# A nanobody against CutA, one side chain at a time

The target was the divalent-cation tolerance protein CutA from an unclassified Nitrospira: MDVDQGVRVVLVTASSQEEALLIGRCVVQKKLAACVTVVPNVTSIFQWEGTVCEEREWLLVMKSHADVYDALESEVQALHSYEVPEIIALSVMTGLSEYLAWVKAGTHGPD

The starting binder was a nanobody, numbered here sequentially rather than by an antibody scheme: EVQLVESGGRLVRTGGSLRLSCAASGRTSRIKIMGWFRQAPGKEREVVAAIVWNSGSTWHADFVKGRFTISRDNAKNTVYLQMNSLKPEDTAVYYCAAFVLGDQFRGGKTYWGQGTQVTVSS

On CutA, the site took in a helical face (E18, E19, L22, R25, C26, Q29, A78 and L79), loop residues (S15, S16 and H80 to V84) and strands bearing F46 and W48. The nanobody's CDR2 and nearby framework lay against the helical face, CDR1 sat around target L79, and CDR3 stretched from target E18 across to the strands. Nothing was measured at the bench: all structures and outcomes here were computed predictions.

## CDR3 along the helix, loops and strands

The first mutant carried G102→Y, at a CDR3 glycine whose backbone hydrogen-bonded to that of target S81. It was expected to be a weaker binder than the start, which remained the running best. The complex could not be modelled reliably. Tyrosine may have needed more room, or disfavored a backbone shape that glycine adopts easily.

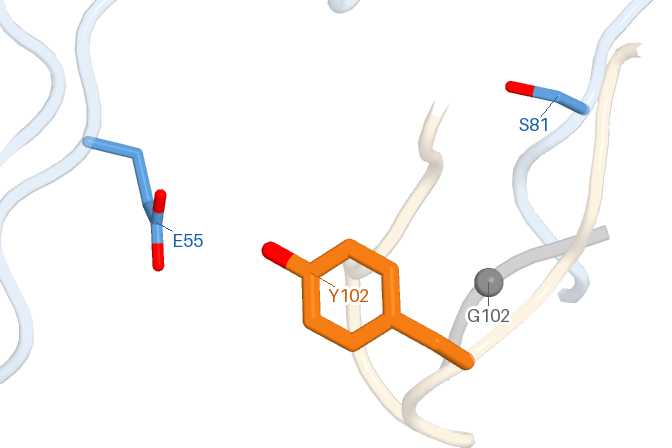
G102→Y is shown near target E55 and S81, with the old residue in gray, the new side chain in orange and target residues in blue. Each close-up shows one of several predicted models, with close polar atoms joined by dashes; the text counts only contacts that most of the models share.

T110→D replaced a CDR3 threonine that only grazed target S16. This mutant was expected to be a stronger binder and became the running best. D110 hydrogen-bonded to S16, a gain that apparently outweighed placing a negative charge near target E18 and E19.

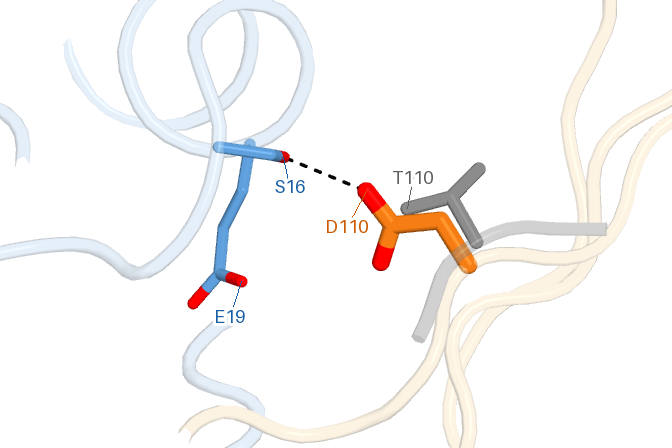
T110→D is shown with target S16 and E19.

Next came F99→L, at a CDR3 ring that rested against target E18, E19 and L22. A much weaker binder was expected, and no dependable placement on CutA emerged. Glutamate has a hydrocarbon stem against which a flat ring can lie, and the smaller leucine probably covered that surface poorly.

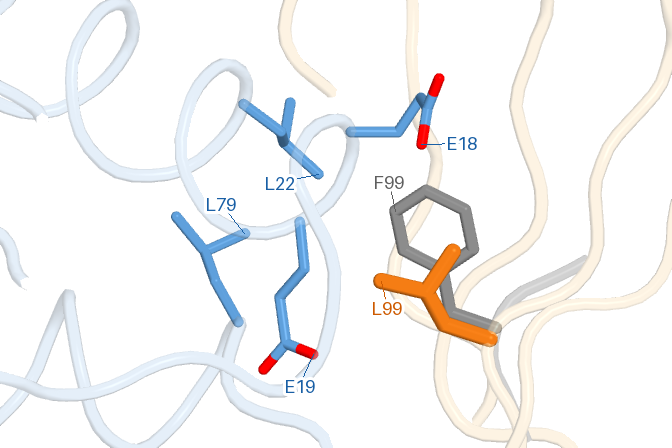
F99→L is shown with target E18, E19, L22 and L79.

D110→N removed the charge from the residue that bonded to target S16 beside E18 and E19. Expected binding was about the same, so aspartate stayed. Asparagine kept the hydrogen bond, suggesting that this bond mattered more than the presence or absence of a charge.

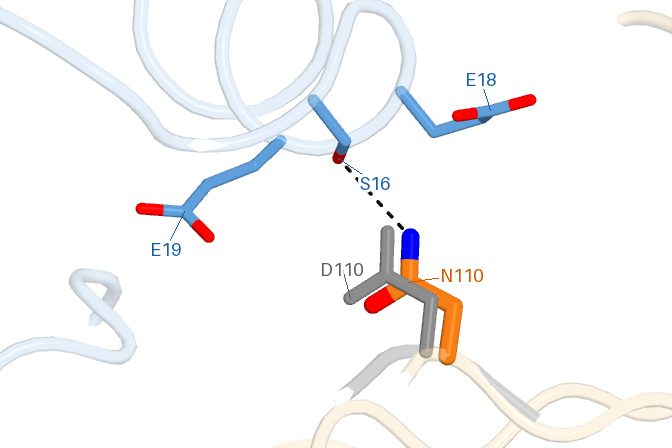
D110→N is shown with target S16, E18 and E19.

In the middle of CDR3, Q104→R altered a glutamine lying against target W48 and V84. The mutant was expected to be neither stronger nor weaker as a binder, and was set aside. Arginine kept those contacts, added target E83, and made backbone hydrogen bonds with E83 and V84, while the backbone of binder D103 also bonded to that of E83. The contacts did not explain why these additions brought no benefit.

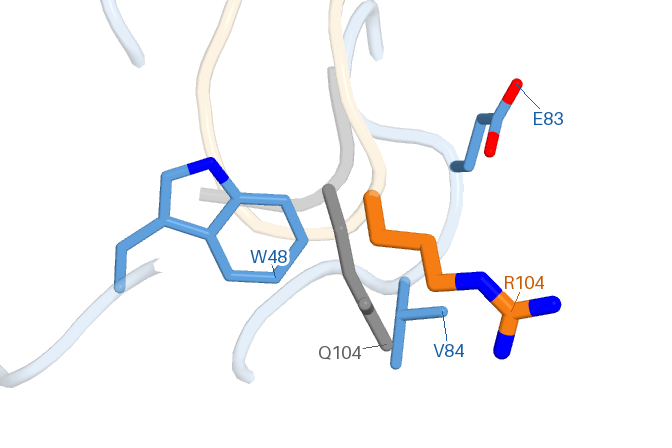
Q104→R is shown with target W48, E83 and V84.

F99→W enlarged the ring that met target E18, E19 and L22. The result was expected to be a weaker binder. Tryptophan still touched the glutamates but no longer L22, and binder D110 lost its hydrogen bond to target S16. The larger ring may have fitted only by displacing its neighbors.

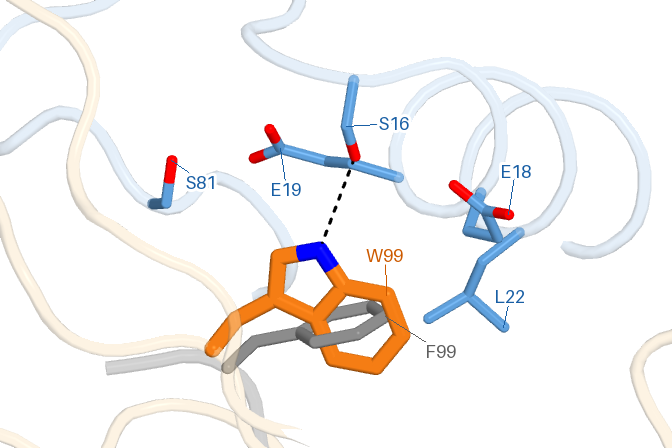
F99→W is shown with target S16, E18, E19 and L22.

F105→Y added a hydroxyl to the CDR3 ring that leaned on target W48. Predicted binding hardly moved, and F105 was retained. Tyrosine touched target V84 as well as W48, but the two aromatic residues seemed largely interchangeable here.

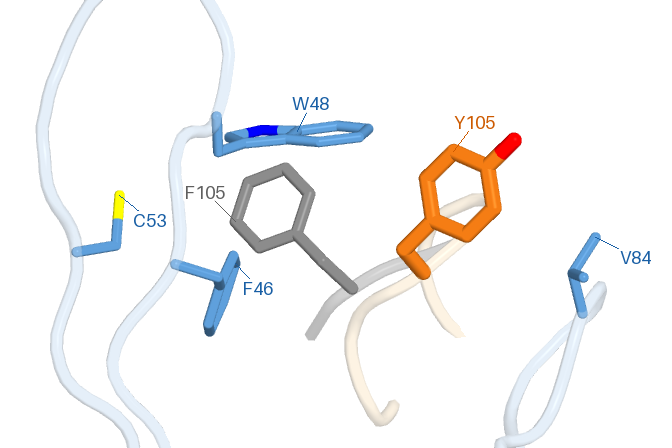
F105→Y is shown with target F46, W48, C53 and V84.

## Around target L79, S81 and the glutamates

In CDR2, V52→I lengthened a side chain that only just reached target A78 and L79. An equally strong binder was expected, so valine stayed. Isoleucine made fuller contact with both residues, but that extra hydrophobic packing apparently counted for little.

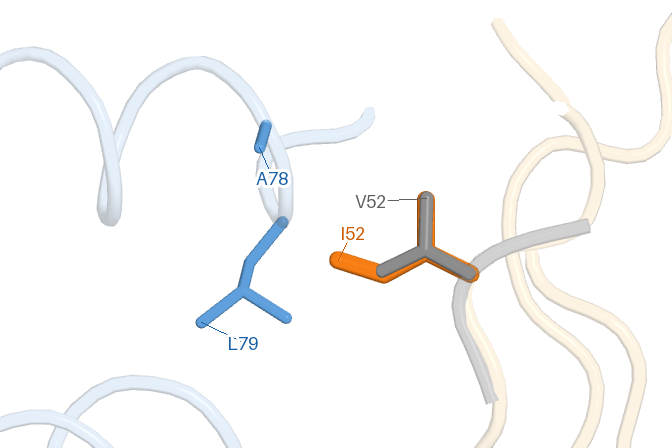
V52→I is shown with target A78 and L79.

G108→I put a branched side chain on a CDR3 glycine that skimmed target S15 and S81. This was expected to be a far weaker binder than the running best, and its position on the target was uncertain. A glycine with little contact need not have empty space beside it, and isoleucine may simply not have fitted.

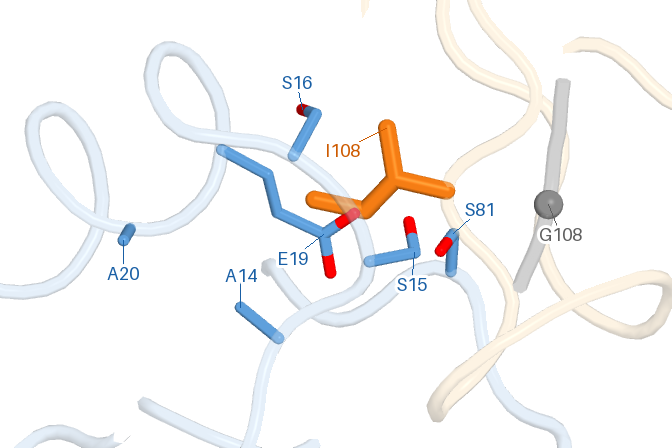
G108→I is laid onto the earlier design's pose, with target S15, S16, E19 and S81 nearby.

G108→S placed a small polar group at the same spot beside target S15 and S81. Expected binding was essentially unchanged, and glycine was kept. Serine hydrogen-bonded to both target serines and nestled against S81 and Y82, while binder Q104 lost touch with target V84. There seemed to be room for a small side chain, though its bonds gave no net gain.

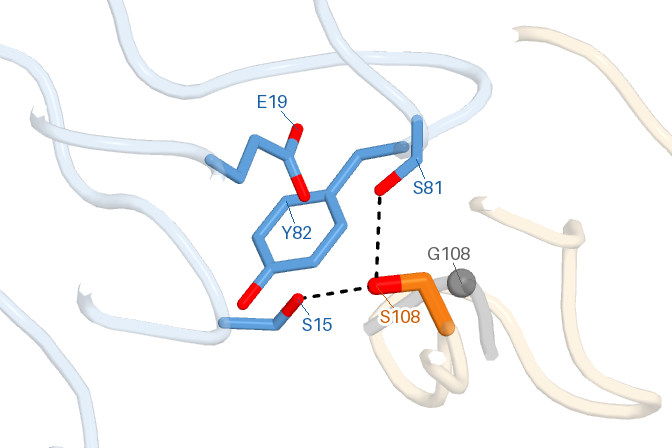
G108→S is shown with target S15, E19, S81 and Y82.

F99→R exchanged the ring on target E18, E19 and L22 for a positively charged chain. The mutant was expected to be a much weaker binder, with no trustworthy model of the complex. Despite the neighboring acids, this position appeared to need the shape and nonpolar surface of a phenyl ring more than an opposite charge.

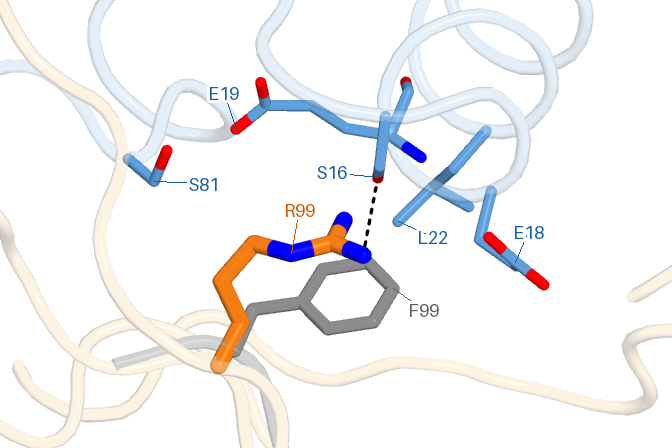
F99→R is shown with target S16, E18, E19 and L22.

With G108→V, valine replaced the glycine that brushed target S15 and S81. Predicted binding fell sharply, and the nanobody could not be placed with confidence. Valine and isoleucine both branch right next to the backbone, whereas serine does not, so crowding or strain in the loop was the likely cause.

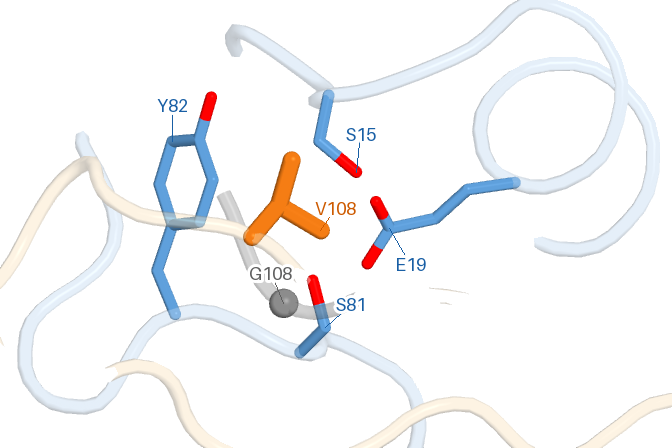
G108→V is shown with target S15, E19, S81 and Y82.

## CDR1 and CDR2 on the helical face

K32→T shortened a CDR1 lysine that hydrogen-bonded to the backbone of target Q77 and H80 and lay against A78 and H80. It was expected to make a weaker binder. Threonine touched only target S81. Elsewhere, binder R30 lost its salt bridge to target E83, binder G102 its backbone bond to target S81, and binder Q104 its contact with target V84. Binder R106 gained a hydrogen bond, a salt bridge and packing with target T13, E57 and Y82, respectively. Threonine was probably too short to reach the backbone carbonyls at the helix end, which suit lysine's positive tip.

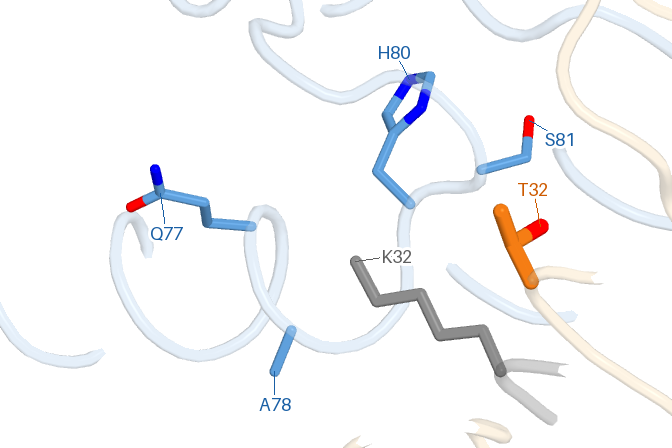
K32→T is shown with target Q77, A78, H80 and S81.

In CDR2, W59→Q replaced a tryptophan that spread over target L22, R25, C26 and Q29 and hydrogen-bonded to Q29. A weaker binder was expected, and the bound arrangement was too uncertain to interpret. Glutamine can donate a hydrogen bond too, but presumably could not cover successive helical turns as the broad indole had.

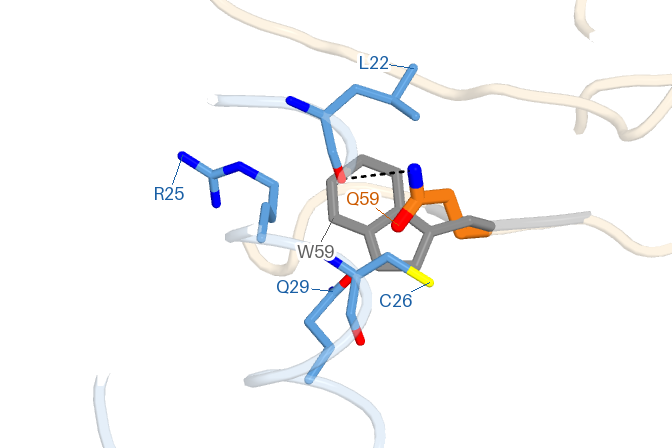
W59→Q is shown with target L22, R25, C26 and Q29.

## CDR3 at target W48 and E83

F105→P put proline in place of the CDR3 phenylalanine resting on target W48. This mutant was expected to be a much stronger binder, and it became the running best, with D110 retained. Proline sat against target F46 and W48. Binder I33 gained contact with target H80, and binder R106 formed a hydrogen bond to target T13 and a salt bridge to E57. Meanwhile, binder R30, G102 and Q104 lost their links to target E83, S81 and V84, respectively. The same losses had accompanied K32→T, so they alone did not decide either outcome. A more compact residue may have let CDR3 settle better against the strands.

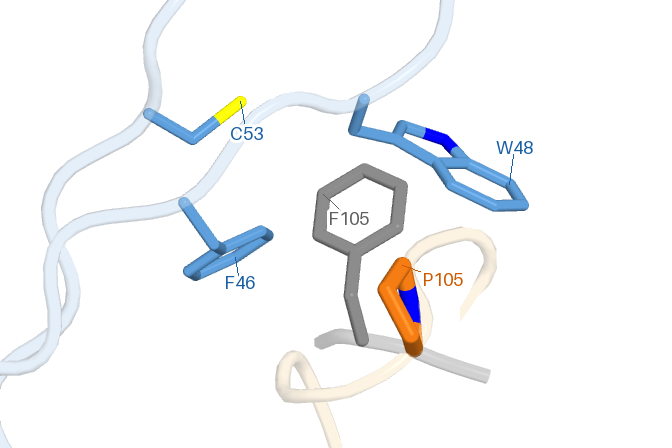
F105→P is shown with target F46, W48 and C53.

P105→I then replaced the proline lying on target F46 and W48. The two were expected to be similarly strong binders, and proline stayed. Isoleucine kept those contacts and added target V84, while the backbone of binder G107 hydrogen-bonded to target Y82. The advantage over phenylalanine and tyrosine therefore seemed to come from a smaller aliphatic side chain rather than from proline's rigidity.

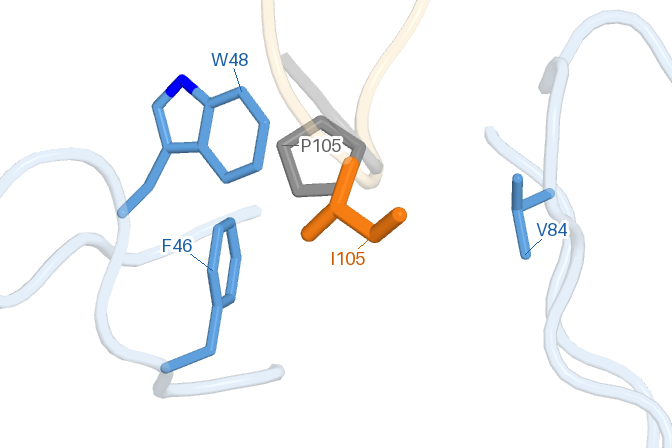
P105→I is shown with target F46, W48 and V84.

L101→S swapped a CDR3 leucine lying along target S81, Y82 and E83 for a small polar residue. A stronger binder was expected, making this the running best. Serine both touched and hydrogen-bonded to E83. Binder K32 traded its bond to the backbone of target Q77 for one to that of Y82 and stopped packing against H80, and binder R106 lost its bond to target T13. A hydroxyl probably suited the acidic E83 better than a greasy side chain had.

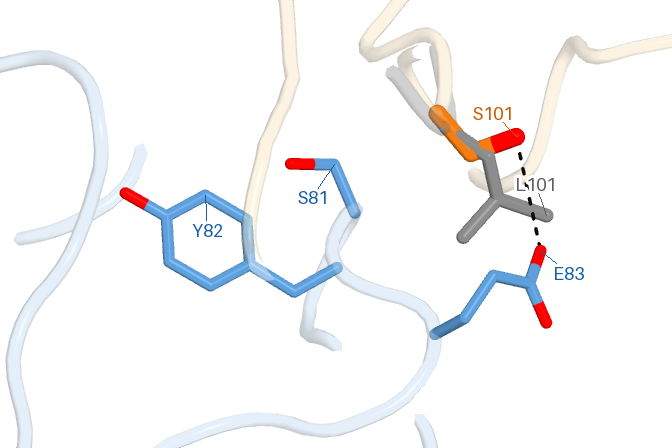
L101→S is shown with target S81, Y82 and E83.

S101→W put a large ring where serine had bonded to target E83. It was expected to be a weaker binder, so serine stayed. Tryptophan touched E83 without the hydrogen bond, and binder K32 shifted back from target Y82 to its earlier contacts with Q77 and H80. Binder V47 gained contact with target R25, while binder I33 and Q104 lost target H80 and F46, respectively. Like leucine, tryptophan seemed to supply bulk where a small hydrogen-bond donor served better.

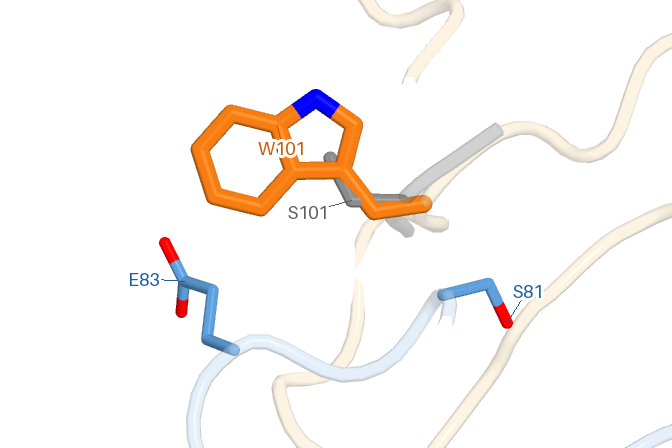
S101→W is shown with target S81 and E83.

## The whole interface

The best design overall combined T110→D, F105→P and L101→S, and was expected to be a much stronger binder than the start. Its interface was modelled with confidence, and its sequence was: EVQLVESGGRLVRTGGSLRLSCAASGRTSRIKIMGWFRQAPGKEREVVAAIVWNSGSTWHADFVKGRFTISRDNAKNTVYLQMNSLKPEDTAVYYCAAFVSGDQPRGGKDYWGQGTQVTVSS

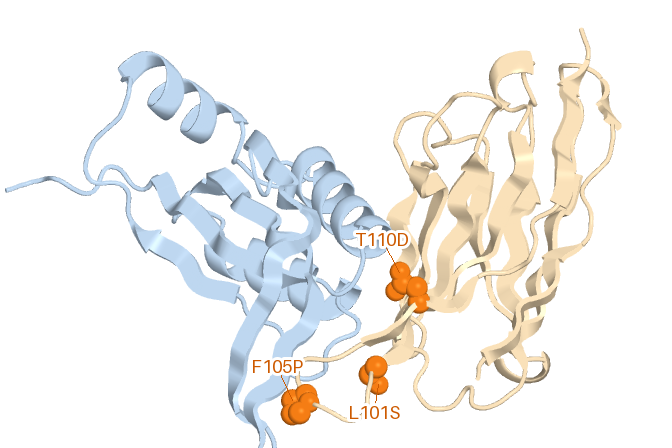
The final complex is shown with the target in pale blue, the binder in pale orange and the side chains that differ from the start as orange spheres.

On CutA's helical face, the predictions favored well-fitted aromatic rings: binder F99 against target E18 and E19, and binder W59 across target L22, R25, C26 and Q29. They also favored the reach of lysine at binder position 32, bonding to the target backbone around H80. Near target F46 and W48, a compact aliphatic residue, proline or isoleucine, did best at binder position 105. Its neighbor R106 ended with salt bridges to target E57 and E86, though it was never varied.

Along the target's loops, the predictions favored small hydrogen-bonding side chains: serine at binder position 101 for target E83, and aspartate or asparagine at 110 for target S16. Extra contacts from binder positions 52 and 104 brought no expected gain. The predictions argued against giving the binder leucine, arginine or tryptophan at 99, threonine at 32, glutamine at 59, bulky residues at 101, tyrosine at 102, or a branched side chain at 108, where glycine or serine sufficed.